Nanobody mutations against a putative DNA packaging protein

A tryptophan, its broad ring carried on a helix, marks the site this nanobody faces on a putative DNA packaging protein. Other helical side chains and a polar loop complete the surface. All structures and binding outcomes here come from computer prediction, and none has been measured.

Target sequence: MADILTLEEAKNYLRIDYNEDDTLLQSLMIAAIDYLRDAINDFDKKVTKEKFIKRAKILACVLVQDWYDNREQKESKDLSYTARSLLTQLQVGDNFE

Starting nanobody: QVQLVESGGGLVQAEGSLRLSCLVSGDGFSGAELGWYRQAPGKQREFVARIIGDDVTFYADSVRGRFTISKDNSKKTLYLQMGSLQPEDTAVYYCRLNFRGVYWGQGTQVTVSS

Structure prediction before any mutation:
């Protein structure tokens, strides 16, 4: 669950140095991991591989940032080009088995 | 492919209550961003409520305190509980899923009579 990404790692990625949104960020981190688990076949097996974890952390942070920065918007957008590329690498990468 | 089917709309008197359902077929329900939007005749579609993951919820100011978004992952169903309904809530209500793409339902009509 949250073992892949710590709150401090997420805050560093998002450049957040305050604590007021820690509970919200933790909930978004859980949602990001659930998103990845649903989007990537064999996710739980793949998270035992260091290369997979490093890239999955980046994509999880991208999801958290998108949801956090856009939480009040009328319509959210689909994944960015970069996020789709990372997801594809995680789905089909042979480094992970 | 993802399909979203709304139900539960109808005619209700002011101050009444109504619960909308959205049945989702396809992948990604549990981890998705899910939401309700509405569109009144001649107006732009507007945000009503959003749930991200299991429990992160956001509401438009116009419905906060009156509407509750929730979901049941085992039934792949998104809900909108609407209370204290007013004529201004009259609209077609749309279910939206954002998971590897944005998907919309066909909409369900809610009409609130005075």

Numbering runs sequentially along each chain, without an antibody scheme. Residues belong to the nanobody unless marked as the target's. Each step mutates the current lead, the best design so far, which is initially the starting nanobody.

Step 1. E to R at position 33 alters a CDR1 residue that hydrogen-bonds to target S76. The resulting binder is predicted to grip less firmly than the current lead and is dropped. It has no reliable modelled placement, but a long, positive side chain may fit poorly here.

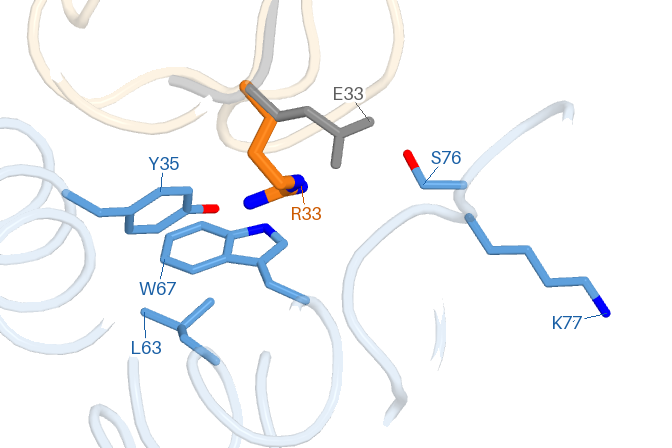
E to R at position 33, overlaid on the earlier pose near target W67 and S76, with the old side chain gray, the new one orange and target residues blue. Each close-up shows one of several predicted models, with close polar atoms joined by dashes; only those that persist from model to model count as bonds in the text.

Step 2. G to T at position 28, in CDR1, replaces a glycine that grazes target D38. Predicted engagement persists about unchanged, so the lead stays. The threonine finds no lasting contact, and a new salt bridge from R45 to target E75 brings no evident benefit.

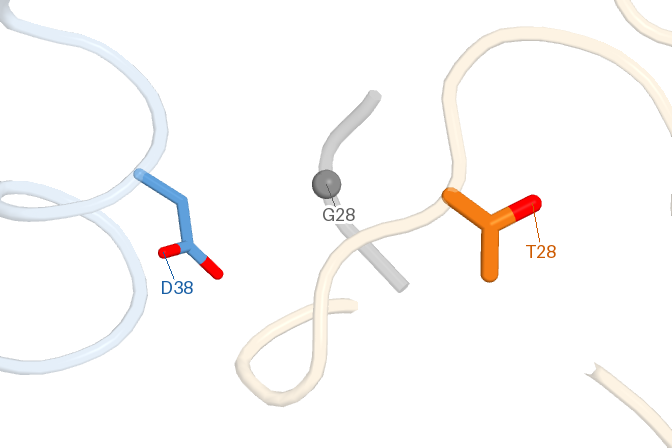
G to T at position 28, with target D38.

Step 3. G to A at position 31 adds a methyl where the CDR1 backbone hydrogen-bonds to target D38. The predicted effect is roughly neutral, and glycine stays. The alanine rests against target Y35 and D38, perhaps offsetting the loss of that bond.

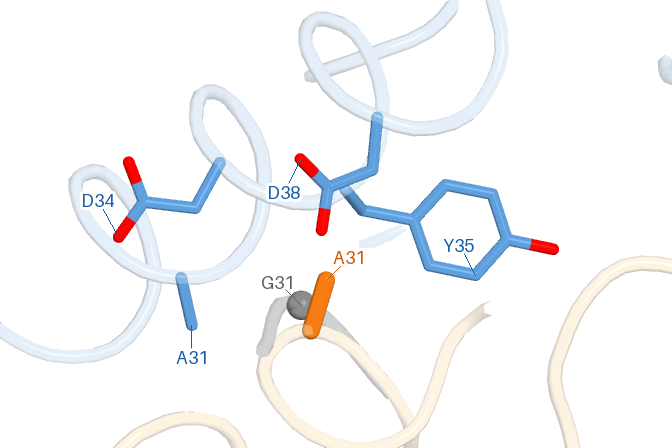
G to A at position 31, with target Y35 and D38.

Step 4. G to I at position 28 accompanies R to Y at position 100, in CDR3. G28 skims target D38, while R100 lies against target A39 and L87 and bonds through its backbone to target Y35. This binder is predicted to grip about as firmly as the lead and is set aside. I28 makes no stable contact. Y100 keeps the backbone bond and meets target L79, R84 and L87, but G101 loses its bond to target D78, so gains and losses may cancel.

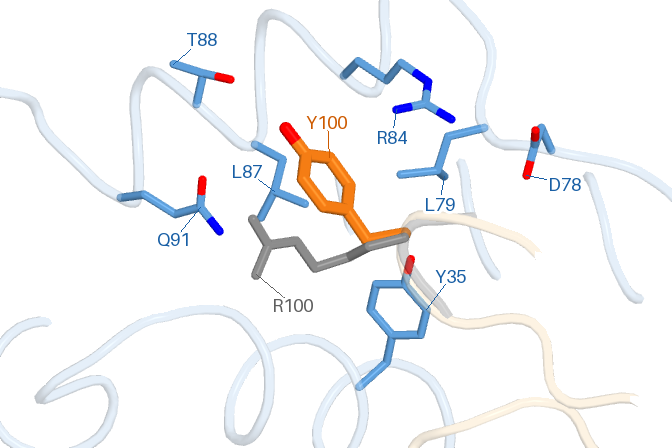
R to Y at position 100, with target Y35, L79, R84 and L87.

Step 5. R to L at position 100 changes only the arginine lying against target A39 and L87. Predicted engagement intensifies, and this variant becomes the current lead. The leucine keeps the backbone bond to target Y35 and nestles against target Y35 and A39. A compact hydrocarbon probably suits this largely nonpolar patch better than a charged side chain.

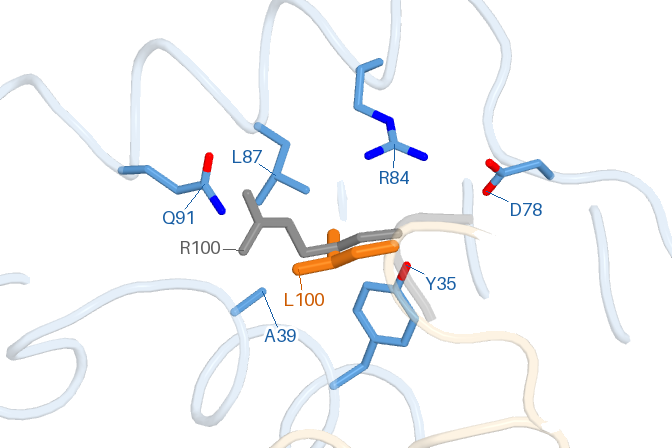
R to L at position 100, with target Y35, A39 and L87.

Step 6. G to E at position 31 replaces a glycine now brushing target A31, D34, Y35, D38 and W67. The predicted effect is strongly unfavorable, and glycine stays. The glutamate presses against target D34, Y35 and D38, placing its negative charge near that of target D38. Repulsion is a likely cause, and CDR2 also loses contacts with target L24 and S27.

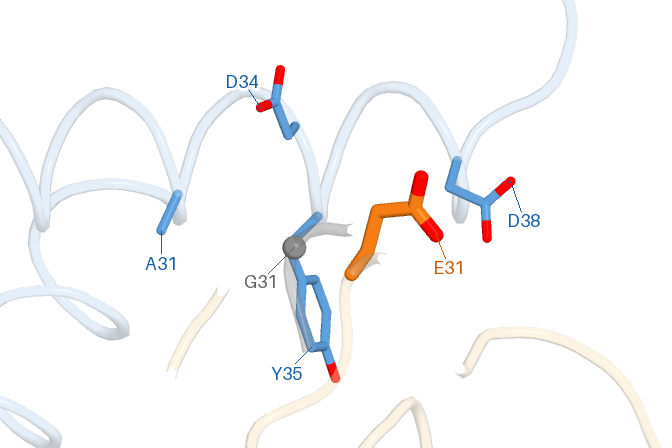
G to E at position 31, with target D34, Y35 and D38.

Step 7. D to H at position 55 and V to A at position 56, both in CDR2, join F to I at position 99 in CDR3. D55 hydrogen-bonds to target S27, V56 covers target L24, S27 and L28, and F99 lies across target Y35, D38 and A39. The binder is predicted to grip far less firmly and is dropped. No dependable pose emerges. Shrinking the nonpolar side chains may be responsible, but no mutation can be singled out.

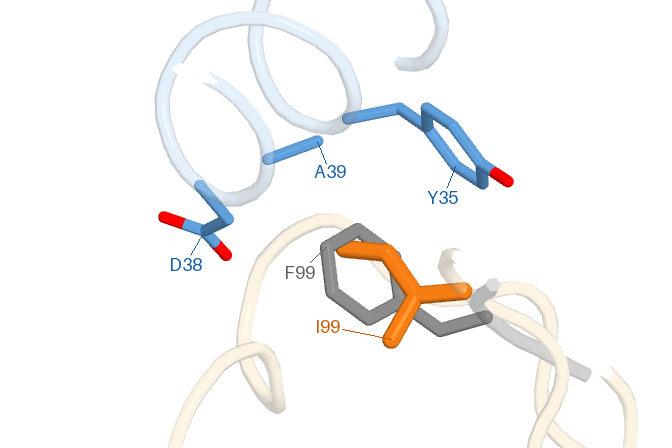
F to I at position 99, with target Y35, D38 and A39.

Step 8. V to S at position 56 comes with F to Q at position 58. These CDR2 residues lean on target L24, S27 and L28, and on target R71, respectively. Predicted engagement wanes sharply, so the lead stays. The variant cannot be placed with confidence, plausibly because polar groups substitute poorly for nonpolar packing at either or both positions.

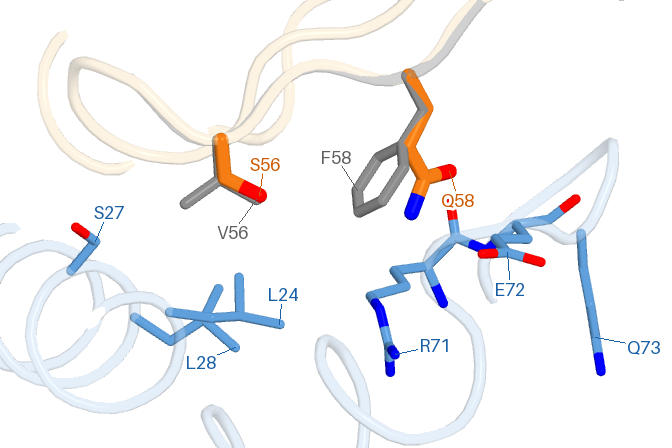
V to S at position 56 and F to Q at position 58, overlaid on the earlier pose near target L24, L28 and R71.

Step 9. R to K at position 96 is paired with F to I at position 99, both in CDR3. R96 just reaches target S76, and F99 covers target Y35, D38 and A39. The predicted effect is strongly unfavorable, and the pair is discarded. The pose is again uncertain. Isoleucine at 99 recurs from step 7, suggesting that the flat aromatic ring matters, although that mutation is never tested alone.

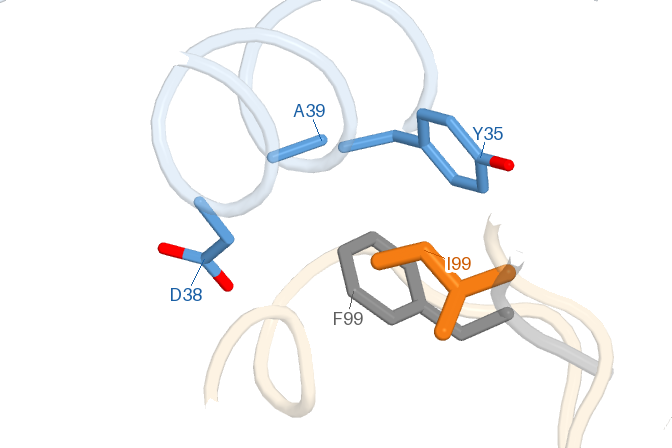
F to I at position 99, beside target Y35, D38 and A39.

Step 10. S to T at position 30, in CDR1, accompanies V to L at position 102, in CDR3. S30 hydrogen-bonds to target D38, while V102 has no consistent partner in this lead. The binder is predicted to grip more firmly and becomes the current lead. T30 sits against target D34, and L102 still lacks a steady partner. These contacts do not show which mutation helps.

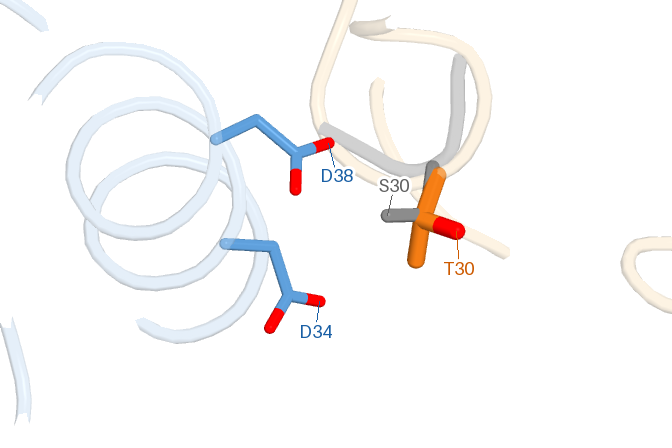
S to T at position 30, with target D34 and D38.

Step 11. G to S at position 31 adds a hydroxyl where glycine lightly touches target A31, D34, Y35 and W67. Predicted engagement stays about level, and the lead is retained. The serine meets target D34 and hydrogen-bonds to target D38. Losses elsewhere may balance this, including the T30 contact with target D34 and the R50 bond to the backbone of target R71.

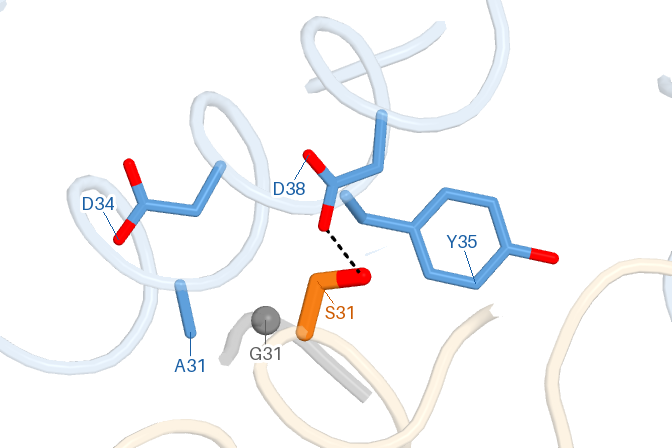
G to S at position 31, with target D34 and D38.

Step 12. G to N at position 28 replaces a glycine whose backbone now hydrogen-bonds to target D38. The predicted effect is strongly unfavorable, and glycine stays. The asparagine only grazes target D38, and contacts with target S27, A39 and R71 are lost elsewhere. Threonine and isoleucine seemed tolerated in the starting design, so the cost may be specific to asparagine or to this lead's loop arrangement.

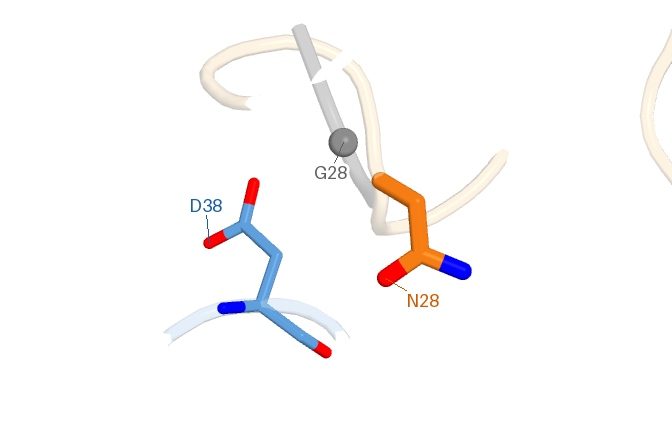
G to N at position 28, with target D38.

Step 13. L to I at position 100 reshapes the side chain lying against target Y35 and A39. The binder is predicted to grip about as firmly, so leucine stays. The isoleucine preserves those contacts and the backbone bond, and also reaches target L87. The patch apparently accepts either branched hydrocarbon.

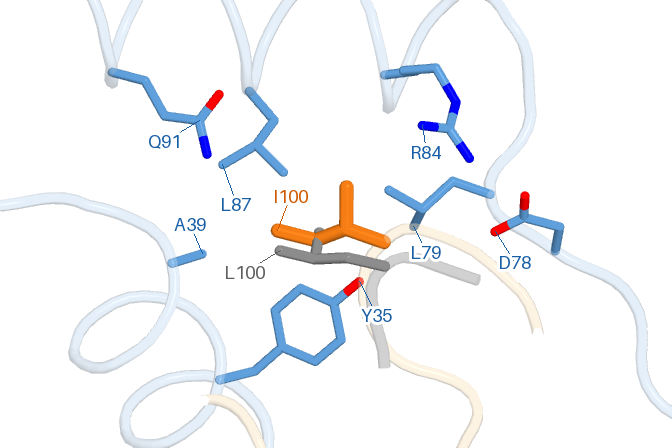
L to I at position 100, with target Y35, A39 and L87.

Step 14. G to S at position 31 returns, with E to D at position 33 and D to S at position 55. G31 brushes target A31, D34, Y35 and W67, while E33 and D55 hydrogen-bond to target S76 and S27, respectively. Predicted engagement intensifies, giving a new current lead. S31 bonds to target D38, D33 skims target W67 and Q73, and S55 has no lasting contact. Y37 and R50 gain bonds to the backbone of target Q73 and N70, respectively. Since serine at 31 alone was neutral, the gain seems to need at least one companion mutation, perhaps through reseating against the target loop.

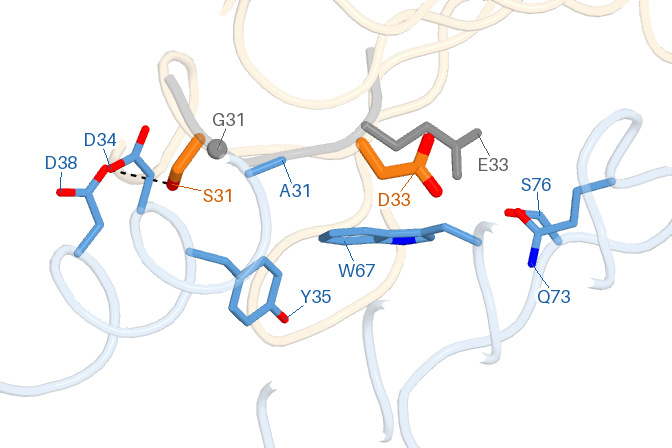
G to S at position 31 and E to D at position 33, with target D38, W67 and Q73.

Step 15. S to P at position 31 comes with R to S at position 96. S31 meets target D34 and bonds to target D38, while R96 bonds to target Q73 and S76. The predicted effect is strongly unfavorable, and both mutations are dropped. P31 touches target D38 without a hydrogen bond, and S96 makes no steady contact. Either loss could explain the decline.

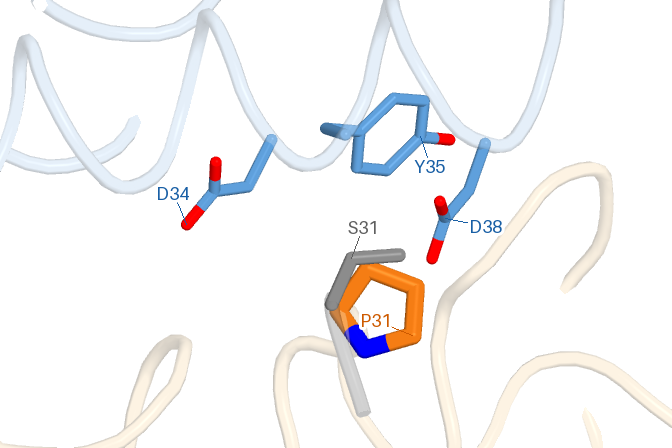
S to P at position 31, with target D34 and D38.

Step 16. D to Y at position 33 accompanies I to T at position 52, in CDR2. D33 skims target W67 and Q73, and I52 rests on target W67. The binder is predicted to grip far less firmly and is discarded. With no trustworthy pose, crowding at 33 and weaker nonpolar contact at 52 both remain possible causes.

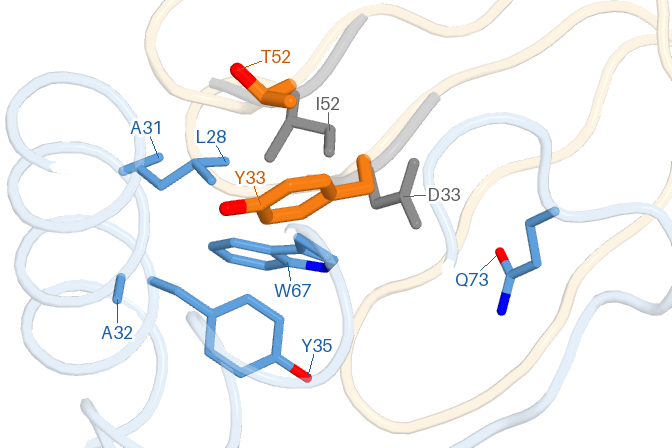
D to Y at position 33 and I to T at position 52, overlaid on the earlier pose near target W67 and Q73.

Step 17. S to G at position 31 removes the side chain that meets target D34 and bonds to target D38. Predicted engagement wanes, so serine stays. The glycine only brushes that helix, and new contacts from I52 and V56 to target L28 and L24 do not compensate. Serine thus appears useful alongside D33 and S55, despite being neutral in step 11.

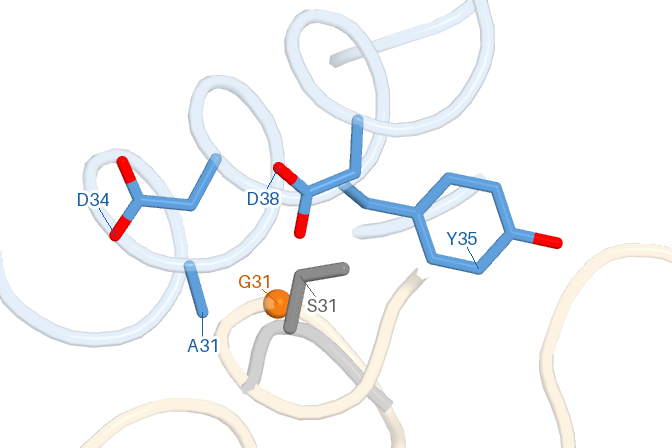
S to G at position 31, with target D34, Y35 and D38.

The best design is the lead from step 14, carrying T30, S31, D33, S55, L100 and L102. It is predicted to bind far better than the starting nanobody, with moderate confidence in the modelled interface.

Final nanobody: QVQLVESGGGLVQAEGSLRLSCLVSGDGFTSADLGWYRQAPGKQREFVARIIGDSVTFYADSVRGRFTISKDNSKKTLYLQMGSLQPEDTAVYYCRLNFLGLYWGQGTQVTVSS

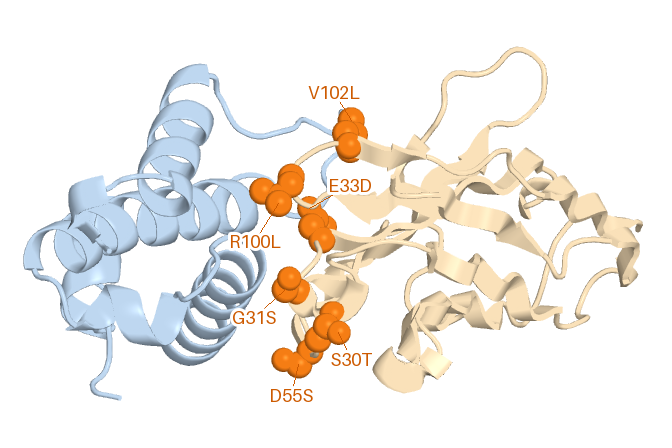
The final complex, with the target pale blue, the nanobody pale orange and side chains that differ from the start as orange spheres.

The predictions favor nonpolar contacts with the target's helices, combined with hydrogen bonds to its loop. At 100, they favor leucine or isoleucine against target A39, with a backbone bond to target Y35. They also support keeping F99 over target Y35, I52 on target W67, V56 against target L28 and F58 against target L24 and R71, though these were changed only in combinations.

For polar contacts, the best model uses a small hydroxyl at 31 to bond with target D38, in the company of D33 and S55. R50 and R96 supply long hydrogen-bond donors to the target's N70 to S76 stretch, and framework R64 pairs with target E72. The predictions argue against negative charge at 31, arginine at 33 and asparagine at 28. More tentatively, they discourage tyrosine at 33, replacing R96, and making the nonpolar side chains at 52, 56, 58 and 99 smaller or more polar.